Side-chain replacements in an antibody Fv designed against a nuclear transport factor 2 family protein

The target is a nuclear transport factor 2 family protein from a Deltaproteobacteria bacterium, possibly a single domain of it. The site combines a helix bearing several charged residues with neighboring strands and loops that are nonpolar or uncharged.

Target sequence: MSQLSSDDRHAIGELLARYCFAIDHGRWSEFGAFFTEGCTLDFGKLMGTFTGQEGIARFAETLKASGVFMRHYTTNVVIRGDGGDGDGAHAESYVLAMTGAPGNLSQTTGRYEDDLVKIDGRWRIHVRRAVIELPGSER

Starting Fv: VH: EVTLKESGPALVKPTQTLTLTCTFSGFLLNFPFMSIGWIRQPPGKALEWLANINIYDIKAYNPSLKNRLTISKDTSKNQVVLTMTNMDPVDTATYYCARALMGTFDVWGQGTMVTVSS VL: DIQMTQSPSSLSASVGDRVTITCLASEDIYKALAWYQQKPGKAPKLLIYAADKLQSGVPSRFSGSGSGTDYTLTISSLQPEDFATYYCQQTRTRTLTFGGGTKVEIK

All structures and binding changes here are computed by a model, and none is measured. Numbering is sequential along each chain. Binder residues carry the prefix VH or VL, and unprefixed residues belong to the target. Each trial modifies the template, the best design so far, and is compared with it.

In the starting complex, VH F31 and VH F33 flank M47, while VH Y56 hydrogen-bonds to T99 and S106. The light chain follows the helix, with salt bridges from VL K31 to E54 and from VL R92 to E61.

In trial 1, VH I55K/M102P greatly improves predicted affinity over the template. In CDR-H2, VH I55 only grazes N104, and the lysine grazes N104 and S106. In CDR-H3, the proline keeps the methionine's contacts with M47 and T62. Contact with V68 passes from VH P32 to VH F33. These small shifts hardly explain the gain, although proline may stiffen its loop. Both replacements are carried forward.

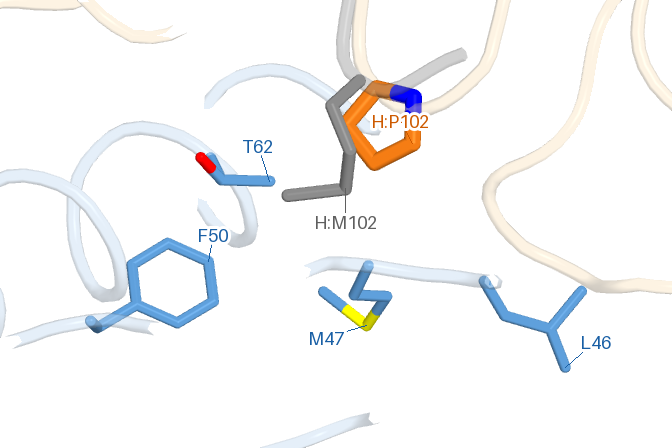
VH M102P near L46, M47, F50 and T62, with the old side chain gray, the new one orange and target residues blue. The close-ups each come from a single predicted structure, whose polar contacts are dashed; only those that persist from model to model count as bonds in the text.

Trial 2, VH F31L with VL K53L, is computed to be strongly affinity-reducing. VH F31 in CDR-H1 lies against L46, M47, I132 and L134, whereas VL K53 in CDR-L2 only skims T49 and R58. The variant cannot be placed reliably on the target. Leucine may cover the nonpolar patch less well than a ring, but the two effects are not separable.

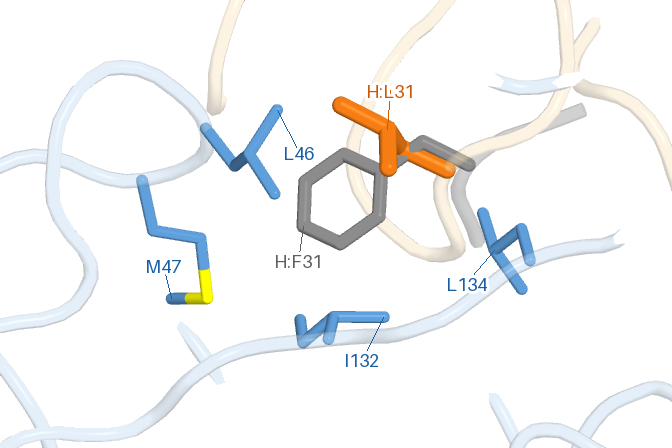
VH F31L beside L46, M47, I132 and L134.

Trial 3 evaluates VH F31L with VL A32Y, and the prediction is highly unfavorable. The same ring is removed, while a bulky tyrosine replaces the CDR-L1 alanine lying against R58. Again no dependable complex emerges. The shared replacement casts suspicion on VH F31L, though crowding at the helix could contribute.

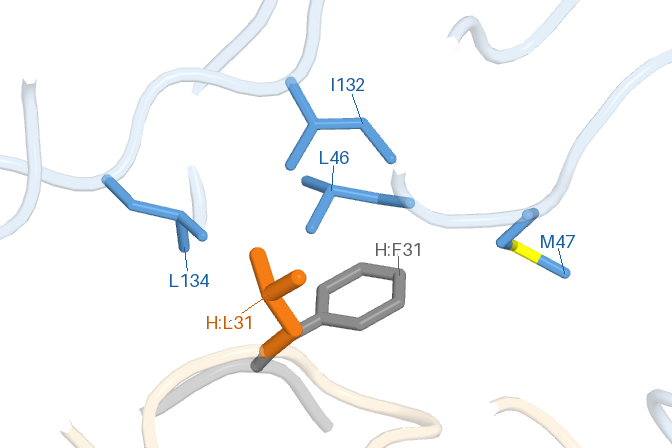
VH F31L laid onto the template's pose, with L46, M47, I132 and L134.

In trial 4, VH Y56N/I58D is expected to weaken binding severely. In the template's CDR-H2, VH Y56 supplements its hydrogen bonds by resting on T99, G100 and N104, and VH I58 covers V68 and A101. The new contacts are uncertain, but asparagine probably lacks the tyrosine's reach, and aspartate would bring charge to a nonpolar surface.

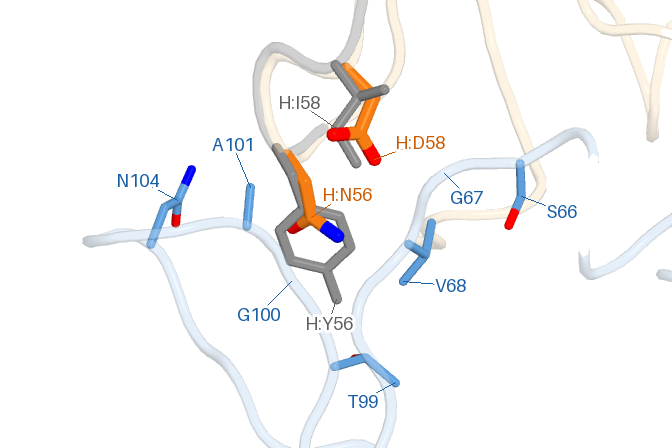
VH Y56N/I58D laid onto the template's pose, near V68, T99, G100, A101 and N104.

For trial 5, VH I58V with VL Y30R, the modelled outcome is a large loss. Valine shortens the side chain facing V68 and A101, and arginine replaces a CDR-L1 ring spread across A57, R58 and E61. Repulsion from R58 is plausible, but the variant's position is too uncertain to confirm it.

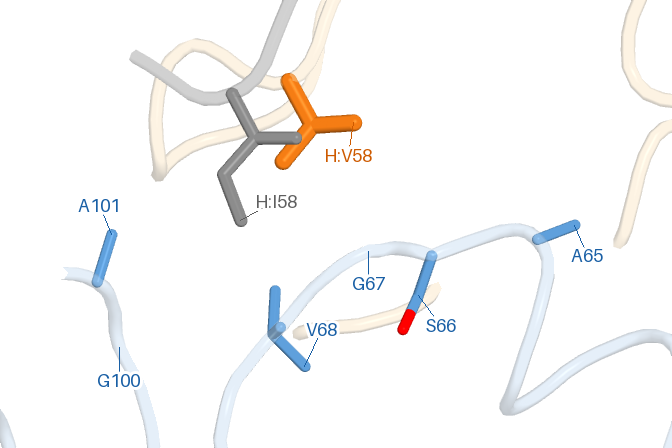
VH I58V near G67, V68, G100 and A101.

In trial 6, VH P102F with VL R92K leaves predicted affinity far below the template's. The proline sits against M47 and T62, and the CDR-L3 arginine both touches and ion-pairs with E61. No trustworthy arrangement is found for the variant. Phenylalanine may be too large, or lysine may be a poor substitute for arginine's flat, branched end despite its equal charge.

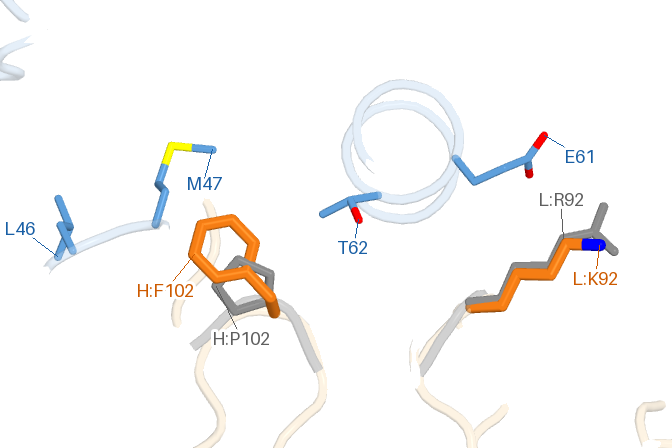
VH P102F and VL R92K with L46, M47, E61 and T62.

Trial 7, VH Y56Q with VL R94W, is predicted to be sharply affinity-reducing. Glutamine stays against T99 and G100 but loses the tyrosine's hydrogen bonds and its contact with N104. In CDR-L3, tryptophan preserves the arginine's contact and backbone hydrogen bond with A65 and adds S66. The damage therefore seems more likely to arise at VH Y56.

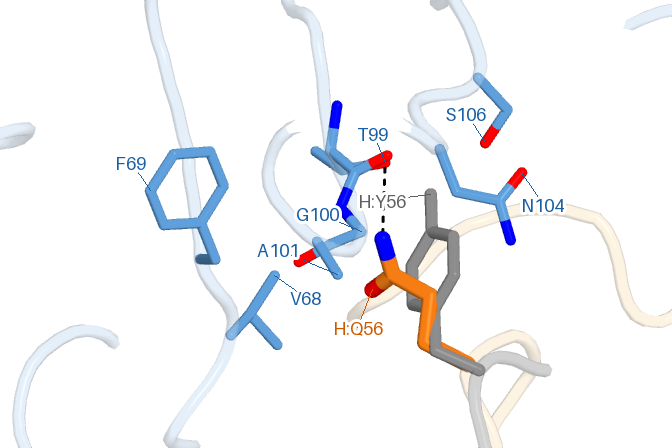
VH Y56Q among V68, T99, G100, N104 and S106.

Trial 8 tests VL K31L/A32L, and the computed call is favorable. VL L31 gives up the salt bridge to E54 but still touches that residue, and VL L32 reaches E61 as well as R58. VL A50 now meets R58, and VL K53 comes close to its like charge. VL Y30 leaves A57 and R58, and VH P102 leaves M47. Nonpolar contact with the carbon stems of the helix's charged side chains may outweigh these costs. Both leucines join the template.

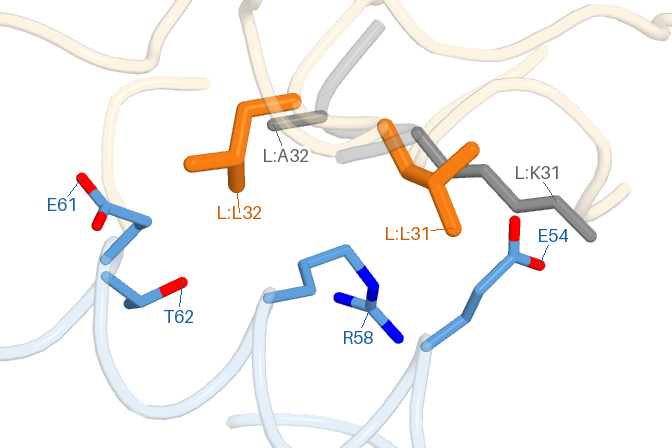
VL K31L/A32L facing E54, R58, E61 and T62.

In trial 9, VH K55N with VL R92D greatly weakens modelled binding. The lysine has only glancing contact with N104 and S106, whereas the arginine forms the salt bridge to E61. The variant has no well-defined placement. Setting an aspartate opposite a glutamate is the likelier cause, since it would turn attraction into repulsion.

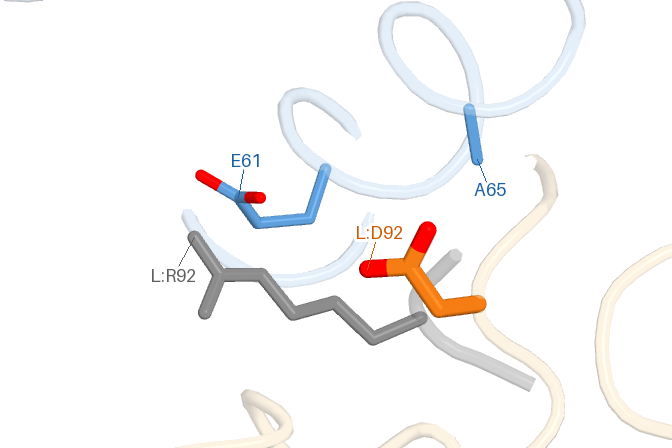
VL R92D laid onto the template's pose, with E61 and A65.

The predicted outcome of trial 10, VH I58V with VL A50S, is a loss. Valine touches G67 instead of V68 and A101, and VH Y56 loses its hydrogen bond to the T99 backbone. The CDR-L2 serine keeps the contact with R58 and adds a hydrogen bond to it, apparently without compensating. Because valine permits a defined complex here, VL Y30R may have contributed to the larger loss in trial 5.

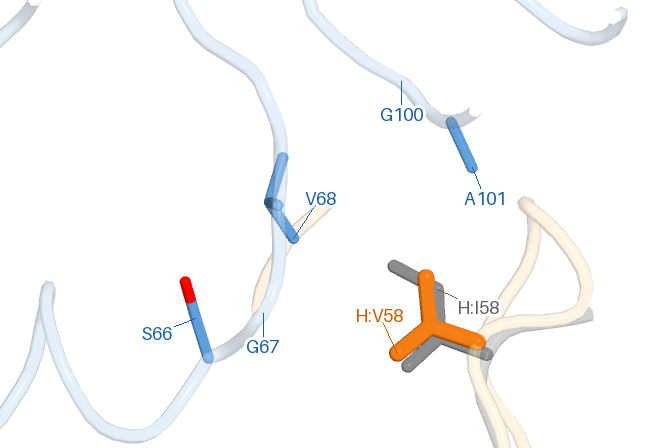
VH I58V beside S66, G67, V68, G100 and A101.

In trial 11, VH L29F with VL T91G raises computed affinity above the template's. Neither leucine nor phenylalanine at this CDR-H1 position contacts the target steadily, and the CDR-L3 glycine drops the threonine's marginal contact with A65. Elsewhere, VH L101 gains contact with L46. The benefit may be indirect, through loop shape, but the contacts do not settle this. Both replacements are kept.

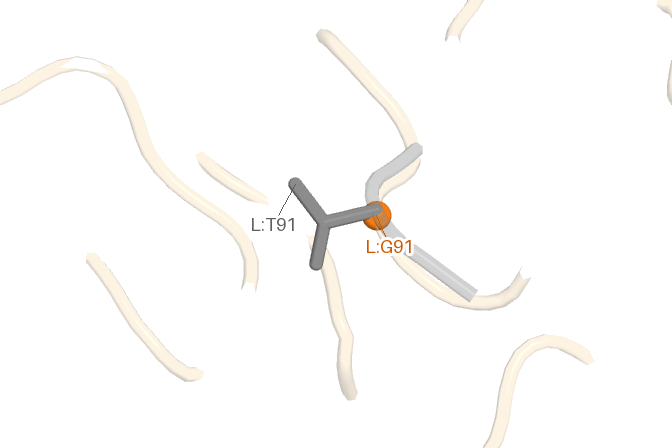
VL T91G, with no target residue near enough to be drawn.

Trial 12, VH K55G with VL Y30N, is modelled as strongly affinity-reducing. It removes the lysine bordering N104 and S106 and the ring resting on E61, and the resulting complex is too uncertain to interpret. Glycine could loosen CDR-H2, and asparagine offers the helix less surface.

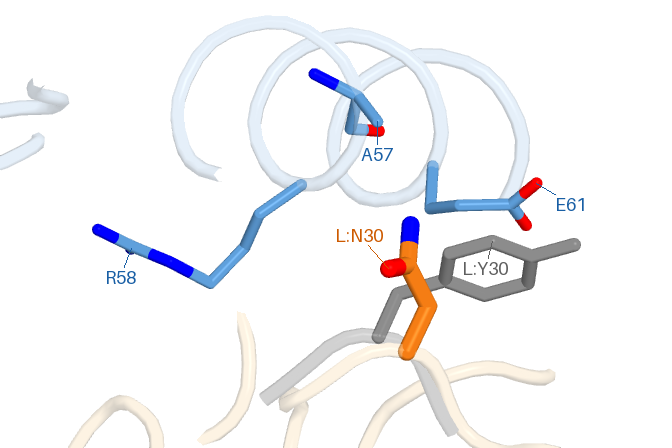
VL Y30N near A57, R58 and E61.

Trial 13 examines VH Y56L with VL L32K, and the prediction is very unfavorable. VH L56 touches V68, T99 and G100 but cannot make the tyrosine's hydrogen bonds. VL K32 retains R58 and E61 and hydrogen-bonds to T62, while VH L101 loses L46. As in trial 7, added light-chain contacts do not appear to offset the missing tyrosine.

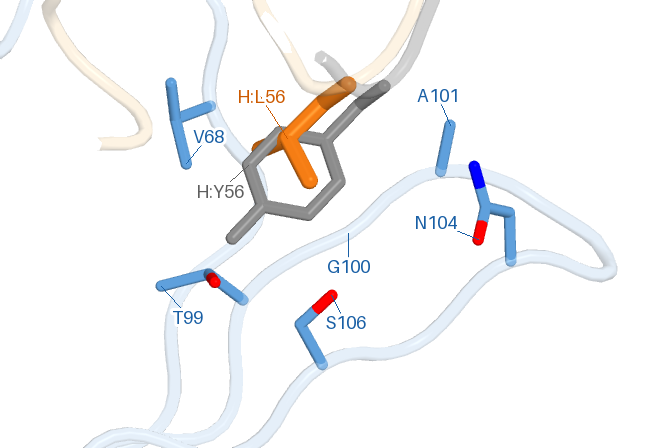
VH Y56L with V68, T99, G100, N104 and S106.

In trial 14, VH Y56F/P102E is predicted to weaken binding. Phenylalanine keeps the ring's contacts and adds V68, but the hydrogen bonds to T99 and S106 disappear. Where proline meets T62, glutamate also hydrogen-bonds to it, touches F50 and forms a salt bridge with R58. VH L101 again loses L46. The decline is milder than with VH Y56Q or VH Y56L, suggesting that both ring and hydroxyl matter, although the accompanying replacements differ.

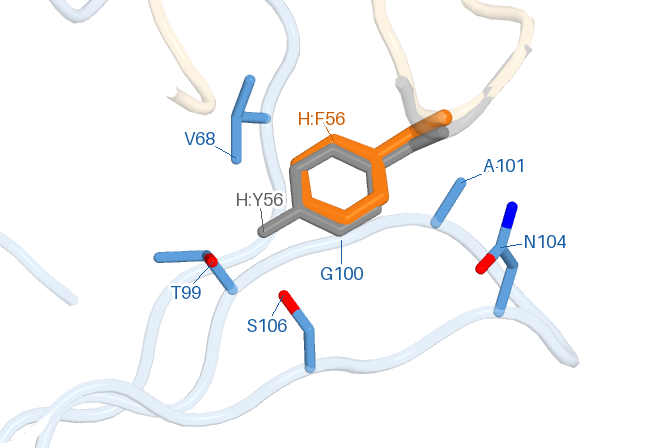
VH Y56F with V68, T99, G100, N104 and S106.

For trial 15, VH F31I/F33W, the computed result is a heavy loss. VH F31 covers L46, M47 and L134, whereas isoleucine merely brushes L46. VH F33 nestles among M47, L63, S66, V68 and M70, of which tryptophan retains only M47. VH L101 also parts from L46. The larger ring probably does not fit this pocket, and the isoleucine appears too short for its patch.

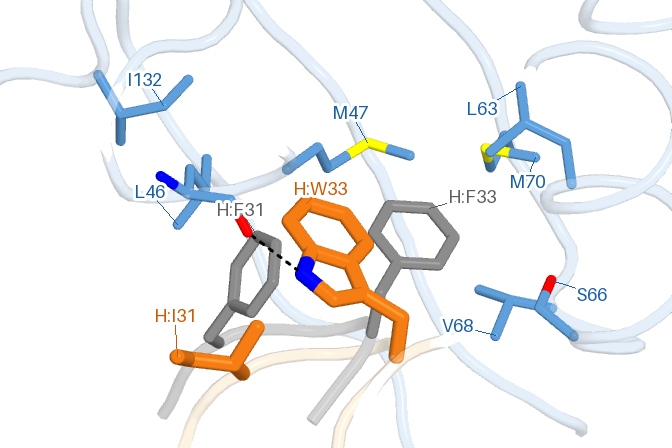
VH F31I/F33W with L46, M47, L63, S66, V68, M70 and I132.

In trial 16, VH P32Q with VL Y30L greatly diminishes predicted affinity versus the template. The CDR-H1 proline rests on T99, while glutamine makes only faint contacts with V68, T99, T108, I132 and L134. The leucine preserves the tyrosine's contact with E61. These changes explain little of so large a drop, though the proline may hold its neighboring phenylalanines in place.

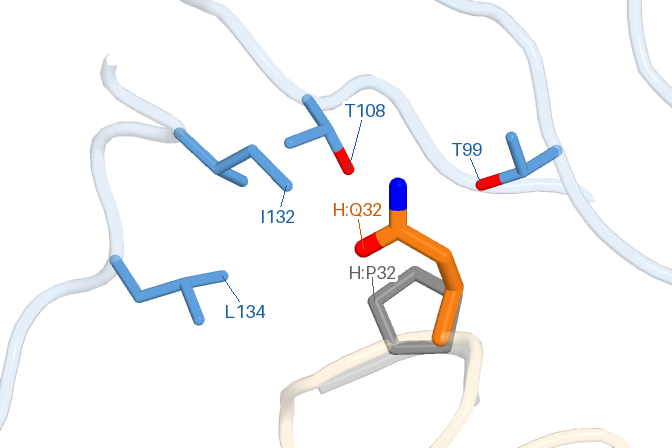
VH P32Q near T99, T108, I132 and L134.

The best design overall comes from trial 11 and carries VH L29F/I55K/M102P and VL K31L/A32L/T91G. It is predicted to bind far better than the starting Fv, and its interface is modelled with confidence.

Final Fv: VH: EVTLKESGPALVKPTQTLTLTCTFSGFLFNFPFMSIGWIRQPPGKALEWLANINKYDIKAYNPSLKNRLTISKDTSKNQVVLTMTNMDPVDTATYYCARALPGTFDVWGQGTMVTVSS VL: DIQMTQSPSSLSASVGDRVTITCLASEDIYLLLAWYQQKPGKAPKLLIYAADKLQSGVPSRFSGSGSGTDYTLTISSLQPEDFATYYCQQGRTRTLTFGGGTKVEIK

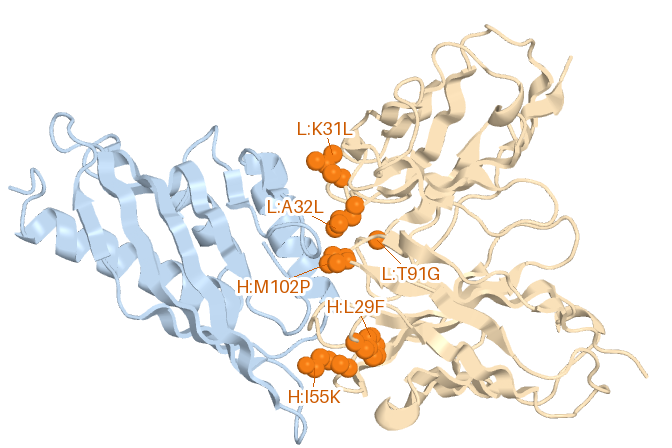
The final complex, with the target pale blue, the binder pale orange and side chains that differ from the start as orange spheres.

Because replacements come in pairs, preferences at single positions remain inferences. The predictions favor phenylalanines at VH 31 and VH 33, joined by proline, on the nonpolar surface around M47. They also favor tyrosine at VH 56 to hydrogen-bond with T99 and S106, and isoleucine at VH 58 against V68 and A101. VH L101 and VH P102 extend the interface to L46 and T62. Along the helix, the preferred combination is tyrosine at VL 30, leucines at VL 31 and VL 32, and arginine at VL 92 opposite E61. VH F29, VH K55 and VL G91 accompany predicted gains with little or no direct contact. The predictions argue against resizing the CDR-H1 contact rings, replacing either interface tyrosine, shortening or charging VH I58, and placing an acid opposite E61. New hydrogen bonds or salt bridges elsewhere do not rescue any variant that gives up these core contacts.